Side-chain swaps in a minibinder against a TetR family regulator

The target was a TetR family transcriptional regulator from Mycobacteriaceae.

Target sequence: MARSDSAGSSGGNSRLSVQDWVQAGFRILAADGLKALTIDRLCKRLGVTKGSFYWHFTDMKAYRSALVDTWAAVRDADRGDFDALSGLPPRERLSHMMTALVGPSHWMLERAMREWARSEDAVAAAVRSSDQRVLAAVRQAFVDDGFDKEEADMRANATFAAGIGVLHLAGVRSSSRAAGWREQFLDVMLRH

Starting binder sequence: MDLLSPDQDDELDAFLNSPRFRRKFNKAVLAVIERHARQGGGPNPEARERLAREVRAYEAAHA

Co-folded model of the target and the binder:
């Protein structure tokens, strides 16, 4: 005997998009870490059955690859935004790039991806490839401020390393003190 | 191993739902999934065909 008492409550929006699945994965990674990224946890968060997962993905390996590749593509788009800043003075470009990398809206997912990279070579390669492109933009800002190539390289590496280190300094990332230390840090890094 | 605080949870949700992130994200997901489908990483073909029939039936019933 079929029961049809729940008519209408899920009309039109009962299907998840691929985007919904990938966003849920980023959310779980950022909040709970890689070990929490399971089909059960995804389905519980999205309010669906495991069958719904397999409509979109062959297995968890395919799903994880989609997450990593999507993250890398979003990072590439962010780097495109940095290219739009090339008309600004070097200090302002550096300040913007640091804020975009470790500001309050980015740090949780960024930290999670770097933690995942520690356990999987393919993720490590994606993070390294993305970092090389960001480093190039940072290095160019120092060159444009008048440093020669060798000095610009040293300062860019130091600046990028400081940004990555901030991901692990819980009290610094999104306070008014965070903005202050970034500007003081740039005062030092841009001193001729 | 502590989870995010309530304020950090809200910050993460605001970021993932922000228009700037969503625009880049949506474009990236579609490109990645199309590539993975060509390489055999997509959904079960039989399951996709069944879903397509169900969607068409739903749309016809609500036209």
């Amino acid at each position: 005997m079929a029961r049809s008492d729940s008519a209408g409550s899920s009309g039109g929006n009962s299907r998840l998009s691929v985007q919904d699945w990938v966003q849920a994965g980023f959310r779980i990674l950022a909040a709970d870490g890689l070990k929490a990224l399971t089909i059960d946890r995804l389905c519980k968060r999205l309010g669906v059955t495991k069958g719904s997962f397999y409509w979109h993905f062959t297995d968890m390996k395919a799903y994880r690859s989609a997450l990593v590749d999507t993250w890398a593509a979003v990072r590439d788009a962010d780097r495109g935004d940095f290219d739009a800043l090339s008309g600004l003075p070097p200090r302002e470009r550096l300040s913007h790039m640091m804020t975009a990398l470790v500001g309050p809206s980015h740090w949780m997912l960024e930290r999670a991806m770097r933690e995942w990279a520690r356990s999987e070579d393919a993720v490590a390669a994606a993070v390294r490839s993305s970092d090389q492109r960001v480093l190039a933009a940072v290095r160019q800002a120092f060159v444009d401020d008048g440093f020669d190539k060798e000095e610009a390289d040293m300062r860019a590496n130091a600046t990028f390393a400081a940004g990555i280190g901030v991901l692990h300094l819980a009290g610094v990332r999104s306070s008014s003190r965070a903005a202050g230390w970034r500007e003081q840090f740039l005062d030092v890094m841009l001193r001729h | 191993m502590d989870l995010l605080s309530p304020d950090q949870d809200d910050e993460l949700d605001a970021f993932l739902n922000s228009p700037r992130f969503r625009r880049k994200f949506n474009k990236a997901v579609l490109a990645v999934i199309e590539r993975h489908a060509r390489q055999g990483g997509g959904p079960n073909p039989e399951a996709r065909e069944r879903l397509a029939r169900e969607v068409r039936a739903y749309e016809a019933a609500h036209a």

All structures and outcomes below were predicted by computation, and none was tested experimentally.

The first design carried F15Y in binder helix 1, where F15 lay against target S105 and H106. With this swap, the modelled complex seemed more tightly bound, and the design became the current lead. Y15 kept the same neighbors, so the contacts did not explain the gain, although a hydroxyl may suit these polar residues.

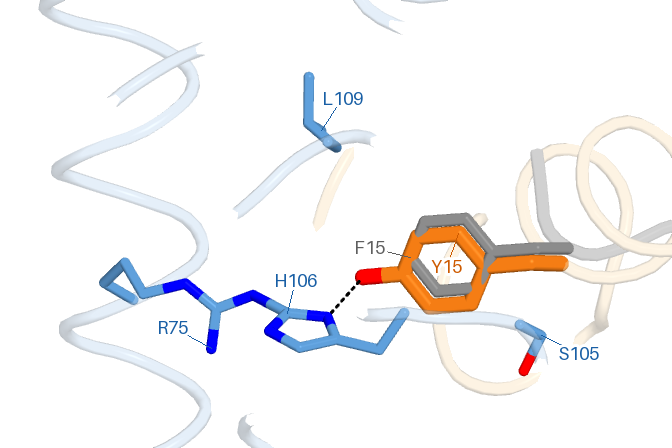
F15Y beside target S105 and H106, with the old side chain gray, the new one orange and target residues blue. Throughout, dashed lines are the polar contacts of just the one model drawn; the text follows the consensus of the predictions, so the two can differ.

F25W enlarged a helix 2 residue that packed against target Q19, V22, Q23, F26 and T70. The complex was predicted to be looser than with the current lead. W25 reached the same residues, suggesting that the bulkier ring fitted less comfortably without adding contacts.

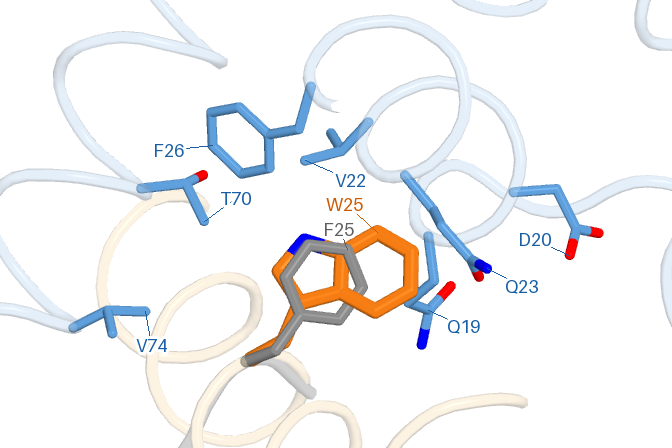
F25W among target Q19, V22, Q23, F26 and T70.

R22N replaced a helix 2 arginine that hydrogen-bonded to target Q23. The binder was expected to bind about as well as before, and the swap was not kept. N22 preserved the bond, so the positive charge appeared dispensable. Elsewhere, binder N17 lost its bond to Q23, while L16 and H36 gained packing against target F26 and D69, respectively.

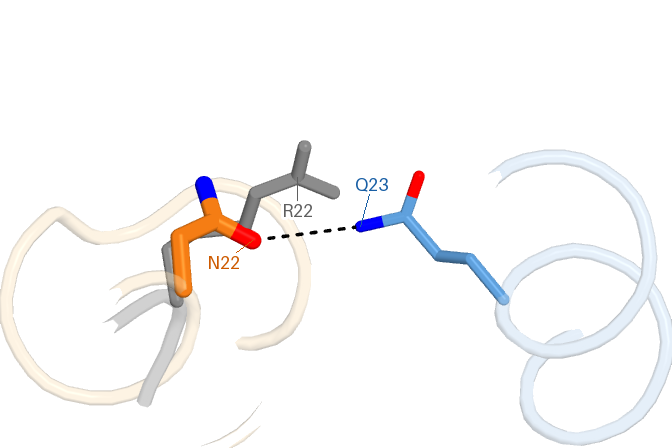
R22N next to target Q23.

L4F/K24Y changed a loop leucine resting on target A31 and M108, and a helix 2 lysine that lay along target A77 and formed salt bridges with D78 and D81. The pair made for a far looser predicted binder, with no reliable placement on the target. Tyrosine cannot form those salt bridges, which offered one explanation, but the two swaps were not separated.

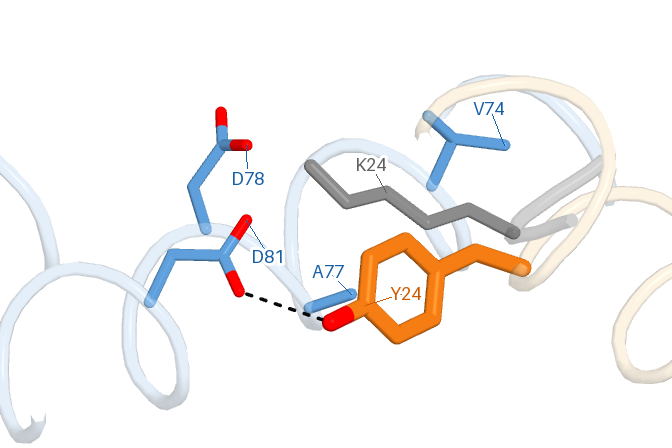
K24Y near target A77, D78 and D81.

Y15F/K24R restored the original ring beside target S105 and H106 and put arginine in place of the lysine paired with target D78 and D81. The modelled complex seemed far more loosely bound, and its arrangement was uncertain. Because this design differed from the start only by K24R, that swap was implicated. A positive charge alone was apparently insufficient at this position.

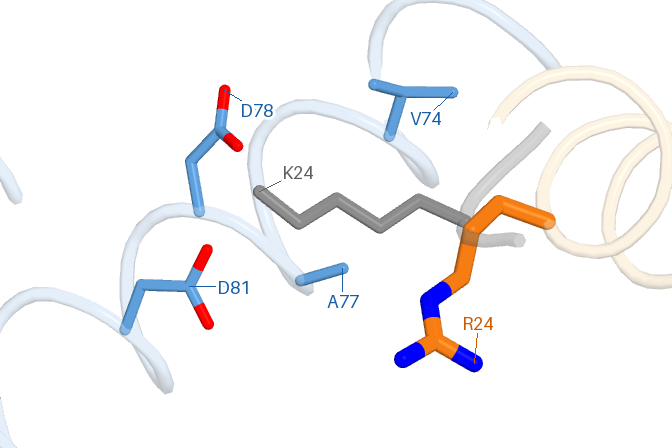
K24R near target D78 and D81, with the variant overlaid on the earlier design's pose.

L12E/L30Y altered a helix 1 leucine in contact with target R27, A30, A31 and M108, and a helix 2 leucine that grazed target Q19. The complex was predicted to be much looser than with the current lead. No dependable structure emerged, and the loss could not be assigned to either swap.

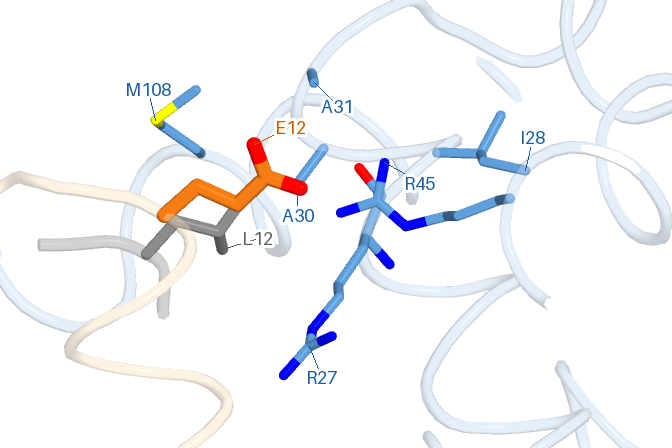
L12E among target R27, A30, A31 and M108.

F25V shrank the side chain seated against target Q19, V22, Q23, F26 and T70. Computed binding was about the same, and the current lead stayed. V25 only brushed the target, and binder N17 and R22 lost their bonds to Q23. New packing may have compensated, as binder L16, K24 and N26 met target F26, V74 and Q19, respectively.

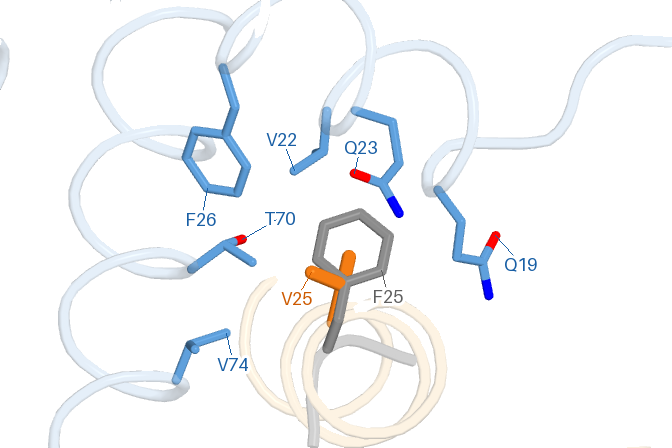
F25V facing target V22, Q23, F26, T70 and V74.

F21L replaced the helix 2 ring that rested on target F26 and V74. This swap was predicted to make a far looser binder, and it left no trustworthy bound arrangement. Since leucine is also hydrophobic, the patch probably needed the size or flat aromatic face of phenylalanine.

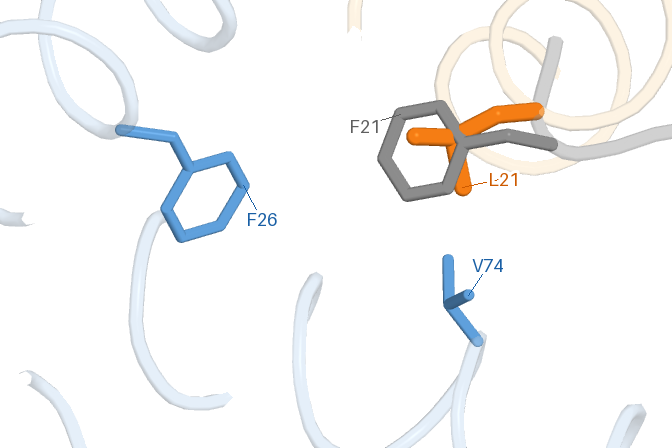
F21L beside target F26 and V74.

H36N/E54Y changed a helix 2 histidine that touched target S65 and A66 and hydrogen-bonded to D69, along with a helix 3 glutamate that had no consistent target partner. The modelled complex seemed more loosely bound. N36 made no lasting contact, while Y54 reached target Q19. Losing the histidine's interactions may have outweighed that addition, though neither swap was tested alone.

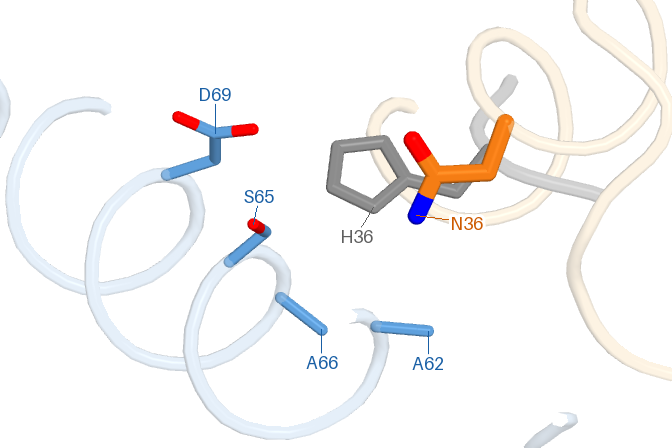
H36N near target S65, A66 and D69.

K24M removed the charge from the binder side chain that ran past target A77 to D78 and D81. The predicted complex was far looser than with the current lead and had no well-defined geometry. Methionine roughly matches lysine in shape, so this result and K24R together suggested that the acidic pair required both the charge and the geometry of lysine.

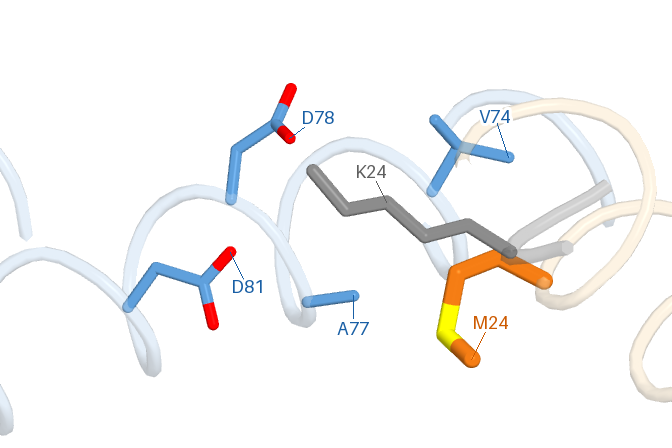
K24M near target A77, D78 and D81.

E54A trimmed the helix 3 glutamate that lacked a stable target contact. The binder was expected to bind far worse and could not be placed with confidence. The earlier contacts did not account for so large a loss.

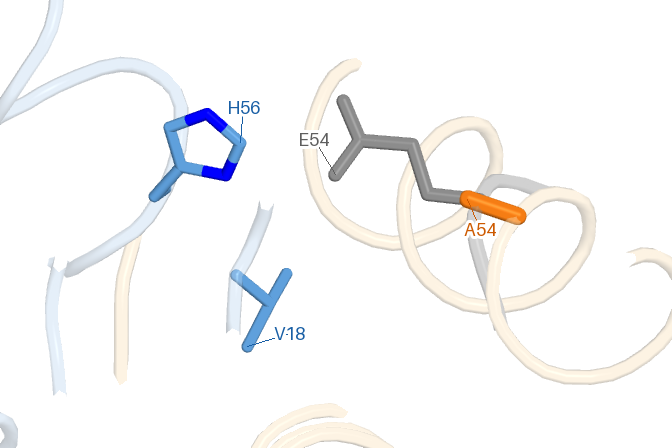
E54A with target V18 and H56, the variant overlaid on the earlier design's pose.

E54N exchanged the same unpartnered glutamate for a shorter, neutral amide. It made for a far tighter predicted binder and joined F15Y in the current lead. N54 hydrogen-bonded to target S17, and binder R50 gained packing against S17 and a bond to the backbone of target L16. Binder P43 also met target V18, although V29 left target Q19. The amide probably helped seat helix 3, since removing the charge with alanine had not helped.

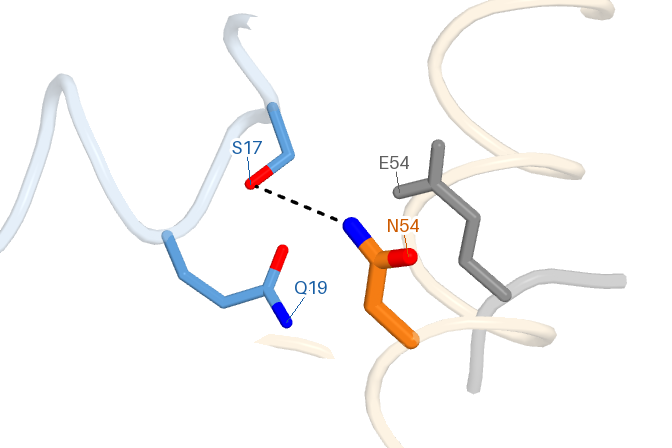
E54N near target S17 and Q19, with the old binder overlaid on the new pose.

E46G removed a helix 3 side chain that leaned on target W55. With this swap, the modelled complex seemed more loosely bound. G46 scarcely reached the tryptophan, so lost packing was a likely cause, perhaps compounded by the tendency of glycine to destabilize helices.

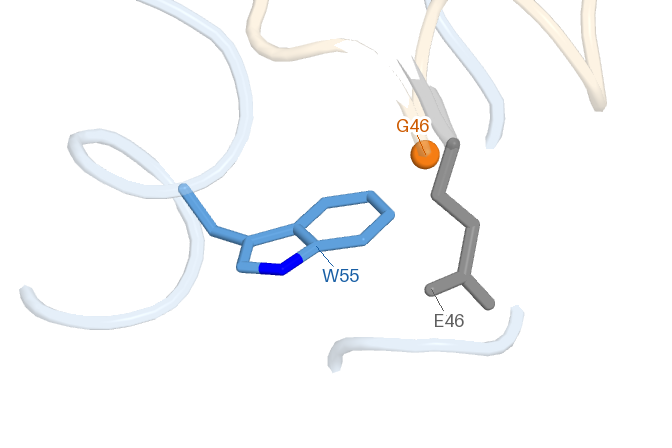
E46G beside target W55.

F25K placed a charge where the binder's ring met target Q19, V22, Q23, F26 and T70. The complex was computed to be looser than with the current lead. K25 hydrogen-bonded to Q23 and the Q19 backbone and still touched V22, but gave up F26 and T70, while other contacts shifted. Given that valine had been tolerated, this partly nonpolar site probably disfavored the charge more than the loss of the ring.

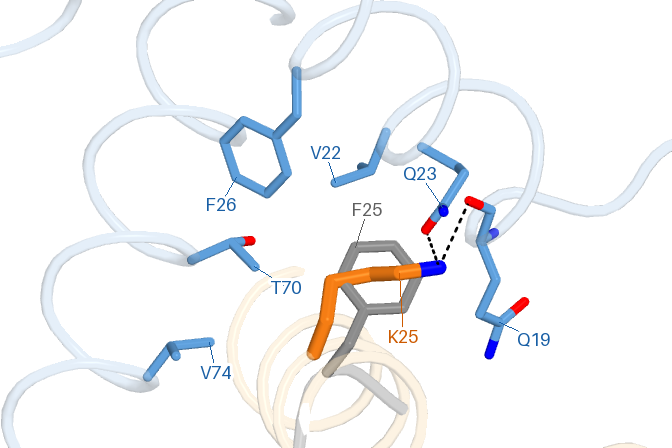
F25K among target Q19, V22, Q23, F26 and T70.

L12D introduced a short acidic residue where the binder's leucine contacted target R27, A30, A31 and M108. Predicted binding was about unchanged, and the swap was not carried forward. D12 lay against target A30, H106 and M108 and hydrogen-bonded to the M108 backbone, while binder N17 gained a bond to target R27. These gains may have offset the loss of binder L4's packing and of the salt bridge from binder D9 to R27.

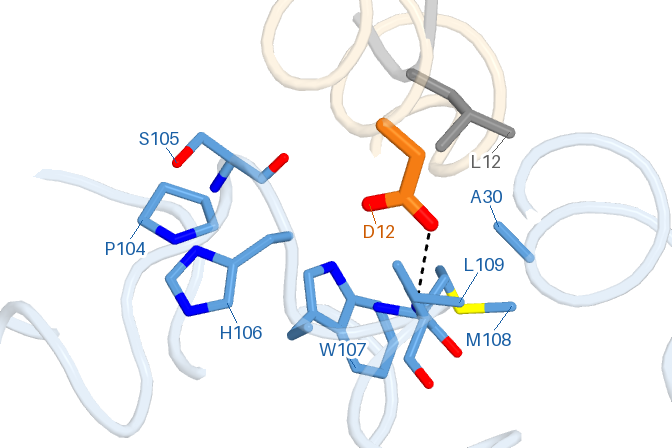
L12D near target A30, H106 and M108.

N26S/R50V changed a helix 2 asparagine that skimmed target Q19, and a helix 3 arginine that bonded to the backbone of target N13 and L16 and lay against S14 and S17. The pair was predicted to make a much looser binder, with no credible bound structure. A valine side chain cannot supply those hydrogen bonds, which was a plausible cause, but a contribution from N26S could not be excluded.

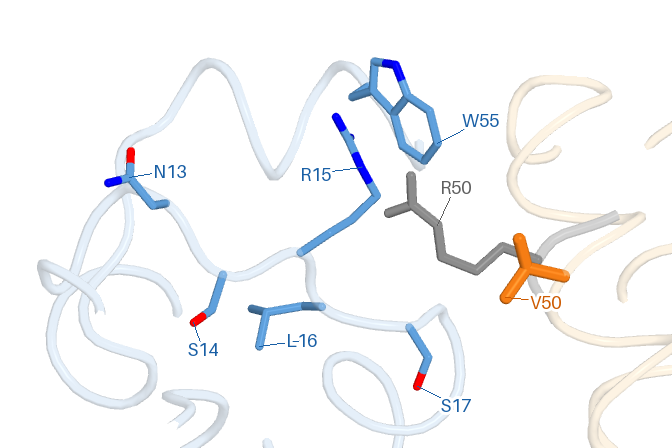
R50V beside target N13, S14, L16 and S17.

D2S/R22M replaced a loop aspartate close to the like charge of target D32, and the helix 2 arginine bonded to target Q23. The modelled complex seemed more tightly bound, and this design became the current lead. S2 hydrogen-bonded through its backbone to D32, whereas M22 only grazed Q23. Relief of charge repulsion was a reasonable explanation, although neither swap was isolated.

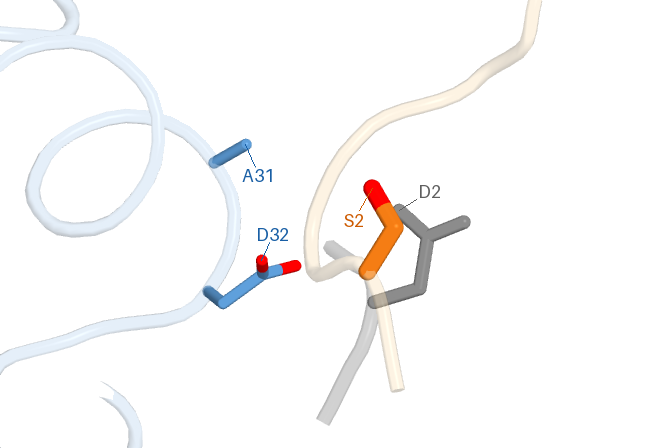
D2S near target A31 and D32.

The best design overall carried D2S/F15Y/R22M/E54N. It was predicted to bind far better than the start, with a confidently modelled interface.

Final binder sequence: MSLLSPDQDDELDAYLNSPRFMRKFNKAVLAVIERHARQGGGPNPEARERLARNVRAYEAAHA

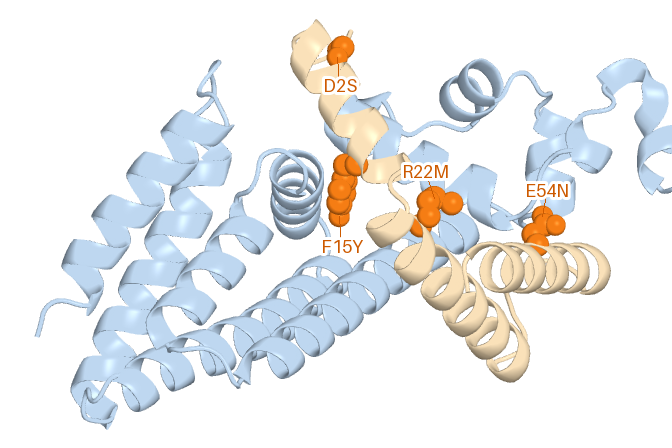
The whole final complex, with the target pale blue, the binder pale orange and side chains that differ from the start as orange spheres.

Taken together, the predictions favored a binder whose helix 2 presented aromatic F21 to target F26 and V74, and K24 to target D78 and D81. Binder position 25 suited a nonpolar side chain such as phenylalanine or valine. In helix 3, they favored N54 bonded to target S17 and a side chain at position 46 able to pack against target W55. Keeping binder H36 and R50 for their hydrogen bonds, and a neutral residue at position 2 beside target D32, was supported only by paired swaps. Binder position 15 preferred tyrosine to phenylalanine, while positions 12 and 22 accepted some change. The swaps to avoid were leucine at 21, arginine or methionine at 24, tryptophan or lysine at 25, glycine at 46 and alanine at 54.